The starting design is an 81-residue helical minibinder that lays its second and third helices against proteasome subunit beta type-2-A from Arabidopsis thaliana.

Target sequence: MECVFGLVGNGFAIVAADTSAVHSILLHKNNEDKIMVLDSHKLVAASGEPGDRVQFTEYVQKNVSLYKFRNGIPLTTAAAANFTRGELATALRKNPYSVNILMAGYDDESGASLYYIDYIATLHKVDKGAFGYGSYFSLSTMDRHYRSDMSVEEAIELVDKCILEIRSRLVVAPPNFVIKIVDKDGARDYAWRQSVKDVTTAVV

Starting binder: SLAEEFERLLEEAKRKIKEFEEEGYKDKDKLFEIMRLVRRLYKTLVQMGGKDPELEELAFRYERLTRKVMRAMREYRRANQ

Modelled complex:
């Protein structure tokens, strides 16, 4: 099942997503990176129908890139989030996309941020957010432990706690996860969490 | 209570999805009514936060509803080509 979540800490934002995808009855992946680097300081974690997810996020990336090319400066995270919401809203009348997005970014003047953008074009700036099957485990765990002044290390501990909660409820096929971070130095991979390797090899 | 309000909205949303389905997934106004109900459900869920012991159960039911709405939106797309 799909599990996408994220949080904002002290000067950074983190997003995590499961790596499972079914593109068709004949195409099944367990290493799909659902977290796109939108630009140097923005991440998009997406859930929903695989074709819609890929199509829509690539469309957003193209427009964000075009804006920077035409104007010489990147969109702010807030502006990119509002653009994304606007495109989903326009599509609702004729060709709706079945996609949910967490957009994380870092801006020089406003710092780190996270935006919840759902398939019905709802937009919220949030400190923590989740989409998909695992969202209720992640939401509860983050609600209990989240602080806005968390360090990267504390935030990763919370992310790992969320992953363990999800895996404890999805025993038959425990999902793998990709974790990415964005801060003043940019957007980048943080870790990949393989269900067997993370548990059995982390201590040794 | 927020849990009772959530339940009432959830049952209304389910009923409207069924009506939308029975009408052939073509009524745009019905689809937007469903979306308004989903937004209200989300707001109610957020208001509960981590304080309500039923949060995980209600969030699970919300997720199941959103999957039904996403399927309905796909059918709407097909009906409008």
């Amino acid at each position: 099942m799909e599990c996408v979540f994220g949080l904002v800490g002290n000067g950074f934002a983190i997003v995590a997503a499961d790596t499972s995808a079914v593109h068709s009855i004949l195409l099944h992946k367990n290493n799909e990176d659902k977290i796109m680097v939108l630009d140097s300081h923005k991440l998009v974690a997406a859930s929903g129908e695989p074709g819609d997810r890929v199509q829509f996020t690539e469309y957003v990336q193209k427009n964000v890139s075009l804006y920077k090319f035409r104007n010489g400066i990147p969109l702010t995270t807030a502006a990119a989030a509002n653009f994304t919401r606007g495109e989903l809203a326009t599509a609702l009348r004729k060709n709706p996309y079945s996609v949910n997005i967490l957009m994380a970014g870092y801006d020089d003047e406003s710092g780190a941020s996270l935006y919840y953008i759902d398939y019905i074009a709802t937009l919220h700036k949030v400190d923590k957010g989740a989409f998909g099957y695992g969202s209720y485990f992640s939401l509860s765990t983050m609600d209990r432990h989240y602080r806005s002044d968390m360090s990267v290390e504390e935030a990763i501990e919370l992310v790992d706690k969320c992953i363990l909660e999800i895996r404890s409820r999805l025993v038959v096929a425990p999902p793998n996860f990709v974790i990415k971070i964005v801060d003043k130095d940019g957007a980048r991979d943080y870790a990949w969490r393989q269900s067997v390797k993370d548990v059995t090899t982390a201590v040794v | 209570s927020l849990a009772e309000e959530f339940e009432r909205l959830l049952e209304e949303a389910k009923r409207k999805i069924k009506e939308f389905e029975e009408e052939g997934y073509k009524d745009k106004d019905k689809l937007f009514e469903i979306m308004r109900l989903v937004r209200r459900l989300y707001k109610t869920l957020v208001q509960m936060g981590g304080k309500d012991p039923e949060l995980e159960e209600l969030a699970f039911r919300y997720e199941r509803l959103t999957r039904k709405v996403m399927r309905a939106m796909r059918e709407y797309r097909r009906a409008n080509q």

Binder helix 2 rests F32, M35, V38 and R39 on a hydrophobic patch formed by target L92 and I120. Helix 3 runs from target R169 and Y136, past Y119, to P96 and D52. All structures and binding effects here are computed, and none has been tested experimentally. Each mutant is compared with the parent sequence, meaning the best design so far.

## Mutant 1: Y42E and L45I

Predicted affinity falls with Y42E and L45I. In the parent sequence, binder Y42 lies against target Y116 and H124, while L45, also on helix 2, has no regular partner. The mutant cannot be placed reliably on the target. Trading an aromatic ring for a carboxylate may cost useful packing, though either replacement could be responsible.

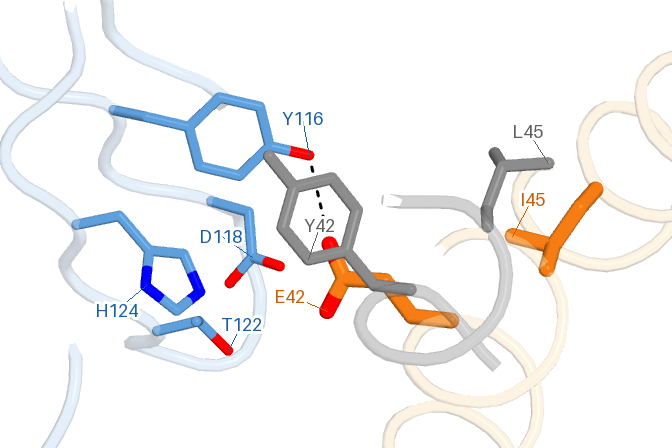
Y42E and L45I near target Y116, D118, T122 and H124, with old side chains gray, new ones orange and target residues blue. In every panel, a dashed line is a polar contact in that particular model; the text goes by what most predictions agree on, which may be fewer bonds.

## Mutant 2: F32Q

F32Q alone is predicted to be deleterious. The helix 2 phenylalanine covers target L92, and with glutamine there the binding mode becomes uncertain. A polar amide is probably a poor substitute for a broad, nonpolar ring against leucine.

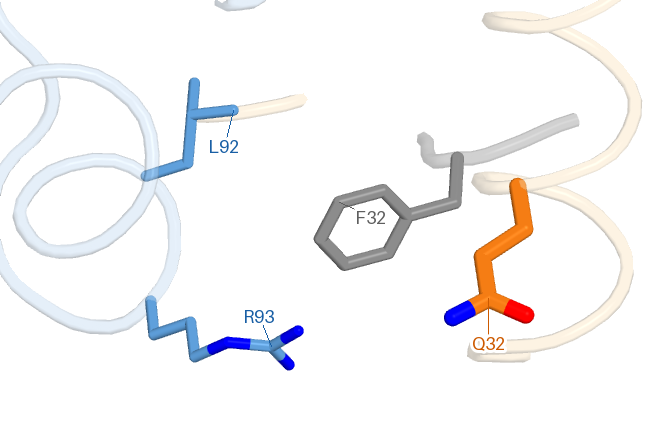
F32Q beside target L92 and R93.

## Mutant 3: F60R and T66K

With F60R and T66K on helix 3, predicted binding is improved. Binder F60 had leaned on target Y133 and Y136, and T66 on target Y119, yet neither new side chain holds a consistent contact.

Instead, the binder shifts. Its M35 now meets target Y119 through packing and a backbone hydrogen bond, and its R39 exchanges a hydrogen bond to the target I120 backbone for a salt bridge with D118. Binder V38 leaves target I120, and Y42 leaves target Y116. The benefit may come from this new seating, but it cannot be assigned to either replacement. Both enter the parent sequence.

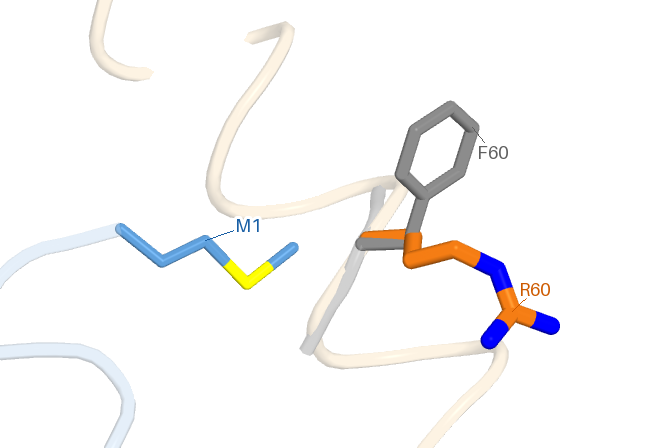
F60R near target M1, with the old binder laid onto the new pose.

## Mutant 4: F32L and G49L

The pair F32L and G49L lowers predicted affinity. Binder L32 still touches target L92, and loop residue L49 reaches target Y136 and S140, where glycine only grazed Y136. Binder E63 gains contact with target Y133, but L55 loses target Y136 and F137. The bulkier loop may displace L55, or the smaller side chain at 32 may cover its patch less well.

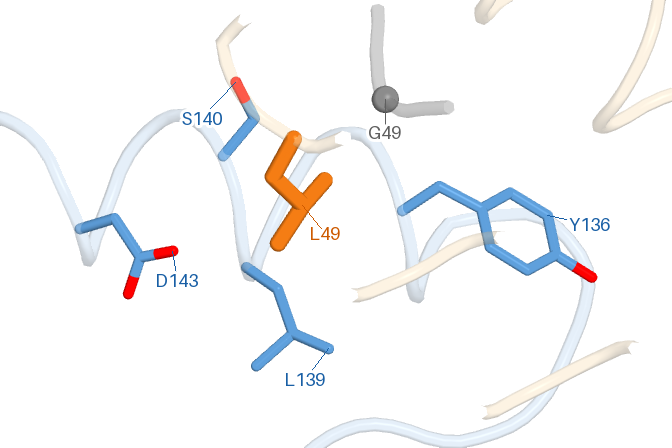
G49L among target Y136, L139, S140 and D143.

## Mutant 5: E56I and M73I

Predicted binding is sharply reduced by E56I and M73I. These sit toward opposite ends of helix 3, where E56 forms a salt bridge with target R169 and M73 nestles among target P96, S98 and Y119. No dependable arrangement emerges for the mutant. Isoleucine cannot pair with arginine, and its branched shape may fit poorly where flexible methionine sat, so both are plausible causes.

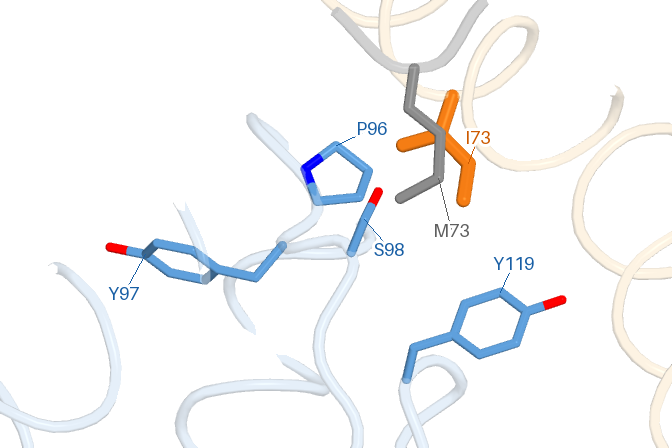
M73I with target P96, Y97, S98 and Y119.

## Mutant 6: L45A and M70A

Together, L45A and M70A are predicted to be strongly deleterious. In the current parent sequence, L45 touches target Y136 and M70 lies against target E49. Alanine removes most of each side chain, and the model no longer settles on a clear complex. Lost packing is a reasonable explanation, although each position's share is unknown.

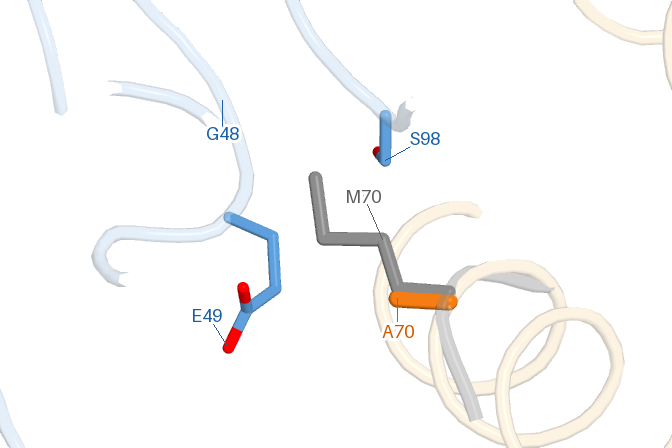
M70A near target G48, E49 and S98, with the mutant laid onto the earlier design's pose.

## Mutant 7: R39I

On its own, R39I reduces predicted binding. Arginine both rests on target I120 and forms a salt bridge with D118. Isoleucine fits against target D118, Y119 and I120, while binder Y42 and E63 pick up packing on target S135 and Y133, respectively. This extra contact apparently fails to compensate for leaving the target's aspartate without its positive partner.

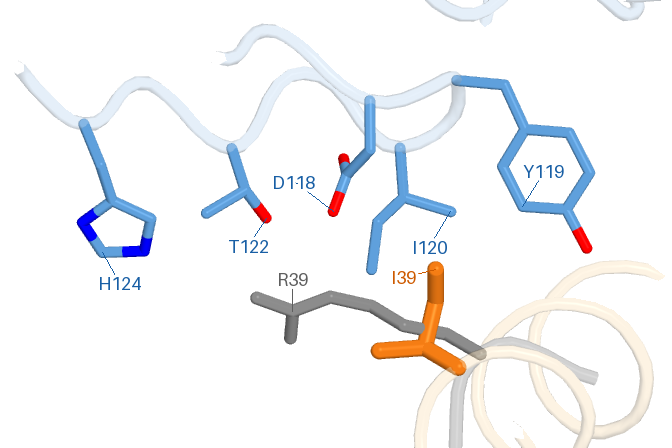
R39I facing target D118, Y119, I120, T122 and H124.

## Mutant 8: F32Y and L55D

Predicted affinity drops when F32Y is combined with L55D. Residue 32 leaves target L92 to touch P96 and hydrogen bond with the K94 backbone. On helix 3, D55 gives up leucine's hold on target Y136 and F137, an aromatic surface that offers a carboxylate little.

The binder also moves. Its M35, R39 and Y42 find new contacts, but the hydrogen bond to target Y119 and the salt bridge to D118 disappear. Added polarity at either hydrophobic site could be behind the loss.

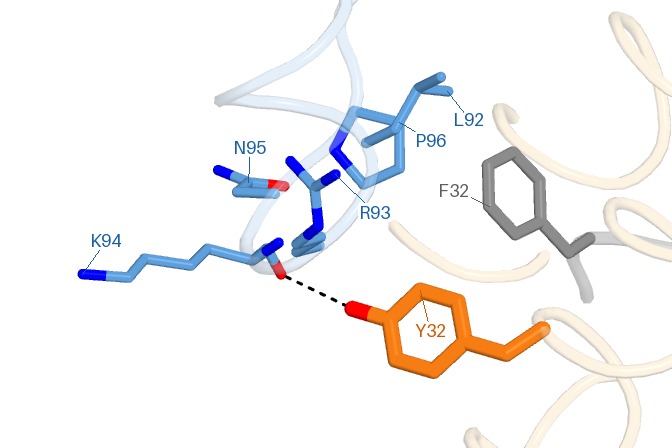
F32Y alongside target L92, R93, K94, N95 and P96.

## Mutant 9: M70Q and Y76D

M70Q with Y76D brings a large fall in predicted affinity. Binder M70 had contacted target E49, and Y76, late in helix 3, had covered target P96. The mutant's placement is too uncertain to read new contacts from. Aromatic rings pack well on proline, which makes Y76D a suspect, but its effect is not isolated.

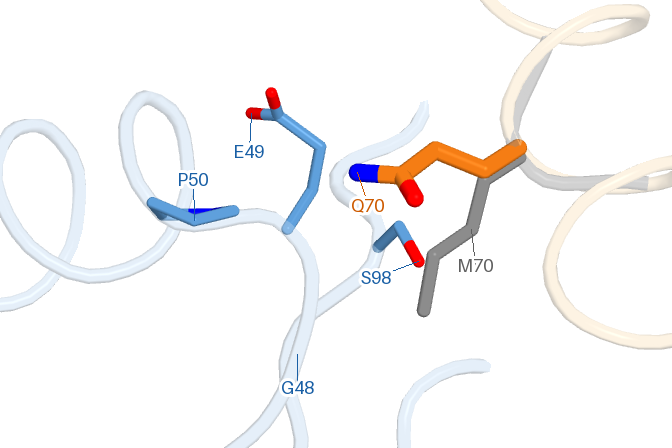
M70Q near target G48, E49, P50 and S98, with the mutant superimposed on the earlier design's pose.

## Mutant 10: G50S

The single replacement G50S is predicted to be beneficial. In the loop between helices 2 and 3, glycine only brushes target Y136, F137 and R169. Serine sits against target F137 and hydrogen bonds to S140. Its small hydroxyl side chain seems to anchor the loop without needing much room, and G50S joins the parent sequence.

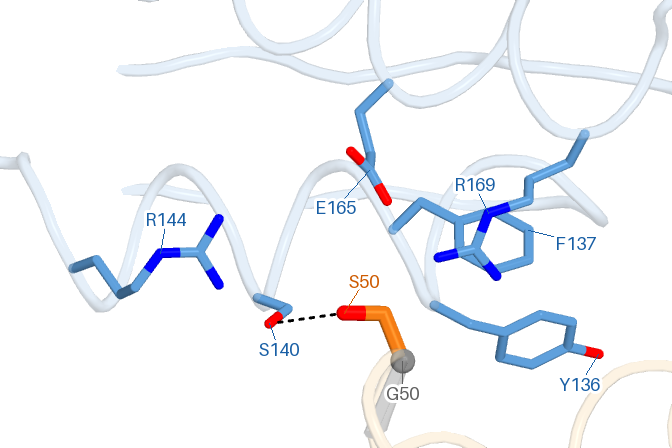
G50S with target Y136, F137, S140, R144, E165 and R169.

## Mutant 11: F32Q

In the updated parent sequence, F32Q greatly reduces predicted binding. Binder F32 now spans target L92 and I120, and glutamine again leaves the complex poorly defined. A loss in both backgrounds supports the idea that this position needs a substantial hydrophobic side chain.

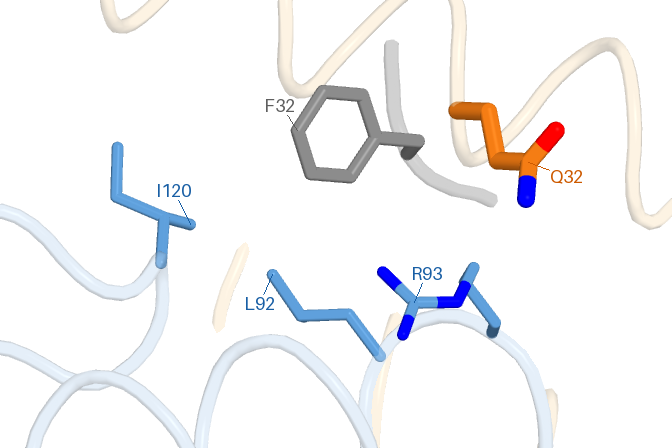
F32Q next to target L92, R93 and I120.

## Mutant 12: Y42E and K66R

Combining Y42E with K66R is predicted to be deleterious. Binder Y42 hydrogen bonds to target S135 and the A130 backbone while leaning on Y136. Glutamate keeps the S135 bond and reaches the target G132 backbone, but loses the ring packing.

Binder R66 forms a salt bridge with target E2, where lysine had no stable partner, and binder Y62 and E63 gain contacts with target Y136. These additions may be worth less than the lost ring, though K66R could carry its own cost.

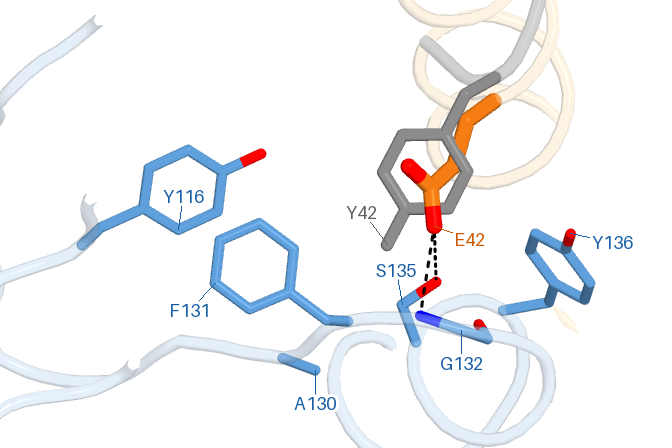
Y42E amid target Y116, A130, F131, G132, S135 and Y136.

## Mutant 13: R39I and K66R

Predicted affinity falls steeply with R39I and K66R. Isoleucine again lies against target D118, Y119 and I120, sacrificing the D118 salt bridge and now also a hydrogen bond to target T122. Binder R66 scarcely reaches target E2. This agrees with R39I alone, but the larger penalty could reflect either K66R or the changed background.

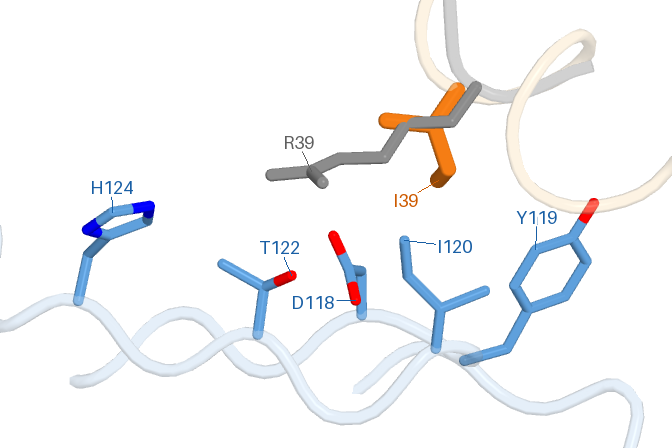
R39I against target D118, Y119, I120, T122 and H124.

## Mutant 14: L45I

L45I by itself is predicted to be highly deleterious. Leucine reaches target Y136, whereas isoleucine makes no lasting contact and the binder changes position. Binder M35 trades target Y119 for L92, V69 picks up target Y119, and R39 loses its salt bridge with target D118. Branching closer to the backbone may disturb how helix 2 sits, so even a swap between isomers can be felt well beyond its own site.

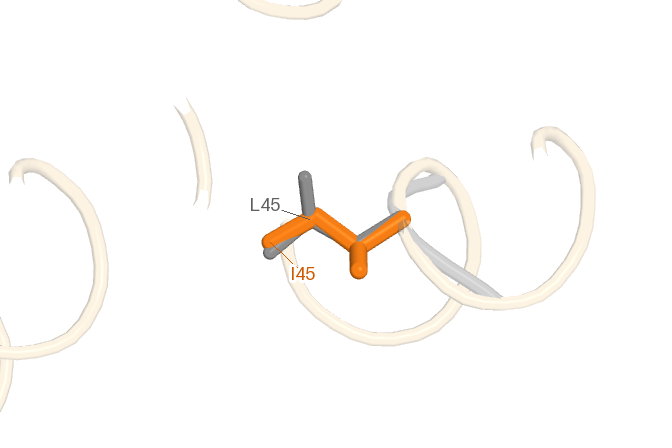
L45I with the old binder laid onto the new pose and no target residue close enough to draw.

## Mutant 15: F32H and L55F

For F32H plus L55F, predicted binding is much reduced. The parent sequence sets F32 on target L92 and I120, and L55 on target Y136 and F137, while the mutant has no trustworthy docking arrangement. Histidine may be too polar for the first patch, and phenylalanine too bulky for the second.

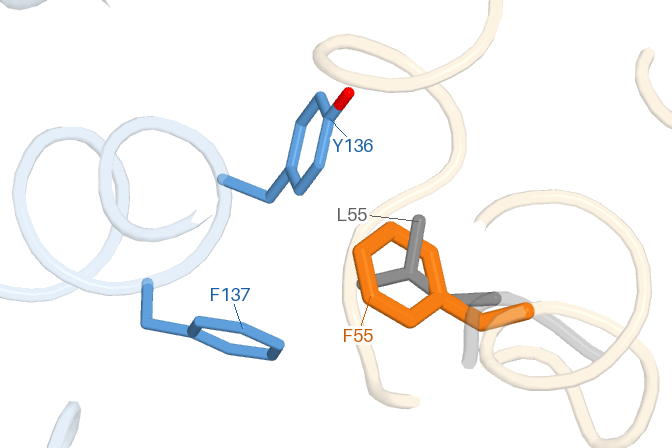
L55F by target Y136 and F137, with the mutant overlaid on the earlier design's pose.

## Mutant 16: R39K and M70D

Predicted affinity rises substantially with R39K and M70D. Lysine preserves arginine's salt bridge to target D118, hydrogen bond to T122 and packing on I120. At binder position 70, contact with target E49 gives way to a hydrogen bond with S98. Binder K66 also bonds to target S98, and Y76 gains a hydrogen bond to the target R93 backbone and contact with K94.

A short polar side chain at 70 may let helix 3 seat better while lysine maintains the charge pairing, but neither replacement is tested alone. Both are carried forward.

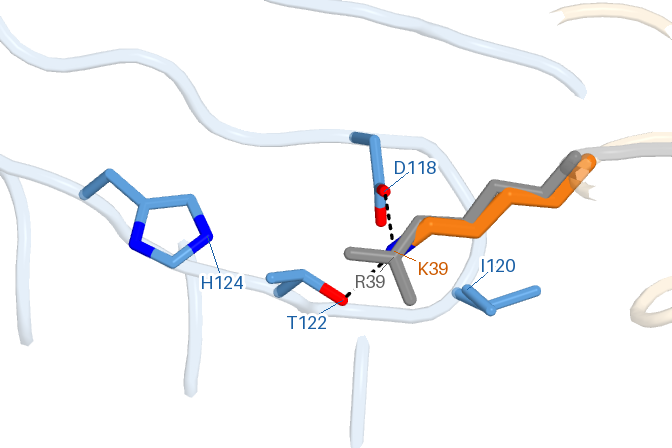
R39K with target D118, I120, T122 and H124.

## Mutant 17: L45F and L55I

L45F and L55I together cut predicted affinity severely. Both leucines had touched target Y136, with L55 also reaching F137, and neither new residue stays in contact. Binder V46 and Y42 also lose target Y136, and V38 loses target Y119. New hydrogen bonds from the backbone of binder G49 and S50 to target Y136 do not make up for this. The patch appears to depend on shape as well as hydrophobicity.

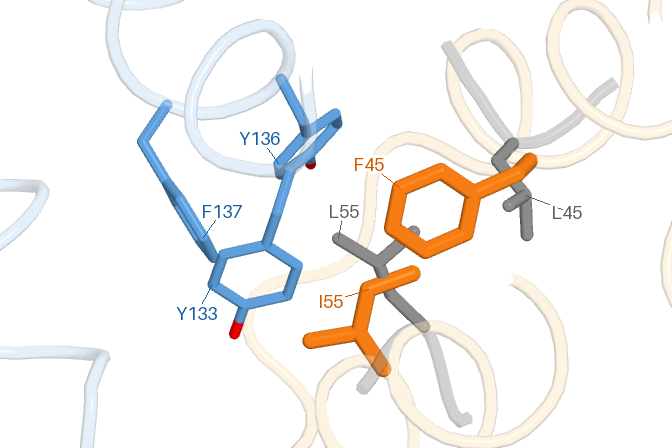
L55I and L45F around target Y133, Y136 and F137.

## What the target wants

The best design overall is mutant 16, which carries R39K, G50S, F60R, T66K and M70D. Its predicted binding is greatly improved over the start, and its interface is modeled with confidence.

Final binder: SLAEEFERLLEEAKRKIKEFEEEGYKDKDKLFEIMRLVKRLYKTLVQMGSKDPELEELARRYERLKRKVDRAMREYRRANQ

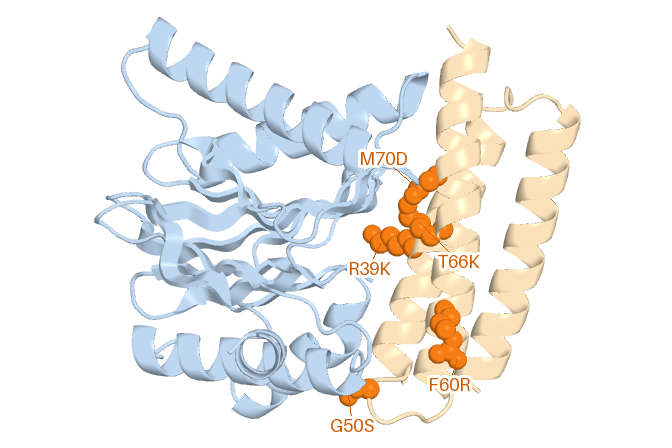
The whole final complex, with the target pale blue, the binder pale orange and side chains that differ from the start as orange spheres.

On binder helix 2, the predictions favor phenylalanine at 32 over target L92 and I120, and a positive side chain at 39 that can reach target D118 and T122. Binder M35 sits between them against target Y119, although it is never varied. Around target Y136 and F137, they favor tyrosine at 42, leucines at 45 and 55, and a small serine at 50 to bond with target S140.

On helix 3, the evidence comes from paired replacements and modeled contacts. The favored arrangement has E56 opposite target R169, polar K66 and D70 at target S98, M73 and Y76 around target P96, and R77 paired with target D52. Binder R60 is retained without a clear contact role.

The predictions argue against polar residues at 32, loss of the charge at 39, and isoleucine at 45. With less certainty, they also disfavor reshaping L55 or exchanging the rings at 42 and 76 for acids. New contacts are seldom predicted to pay off when they displace the hydrophobic packing or the salt bridge to target D118.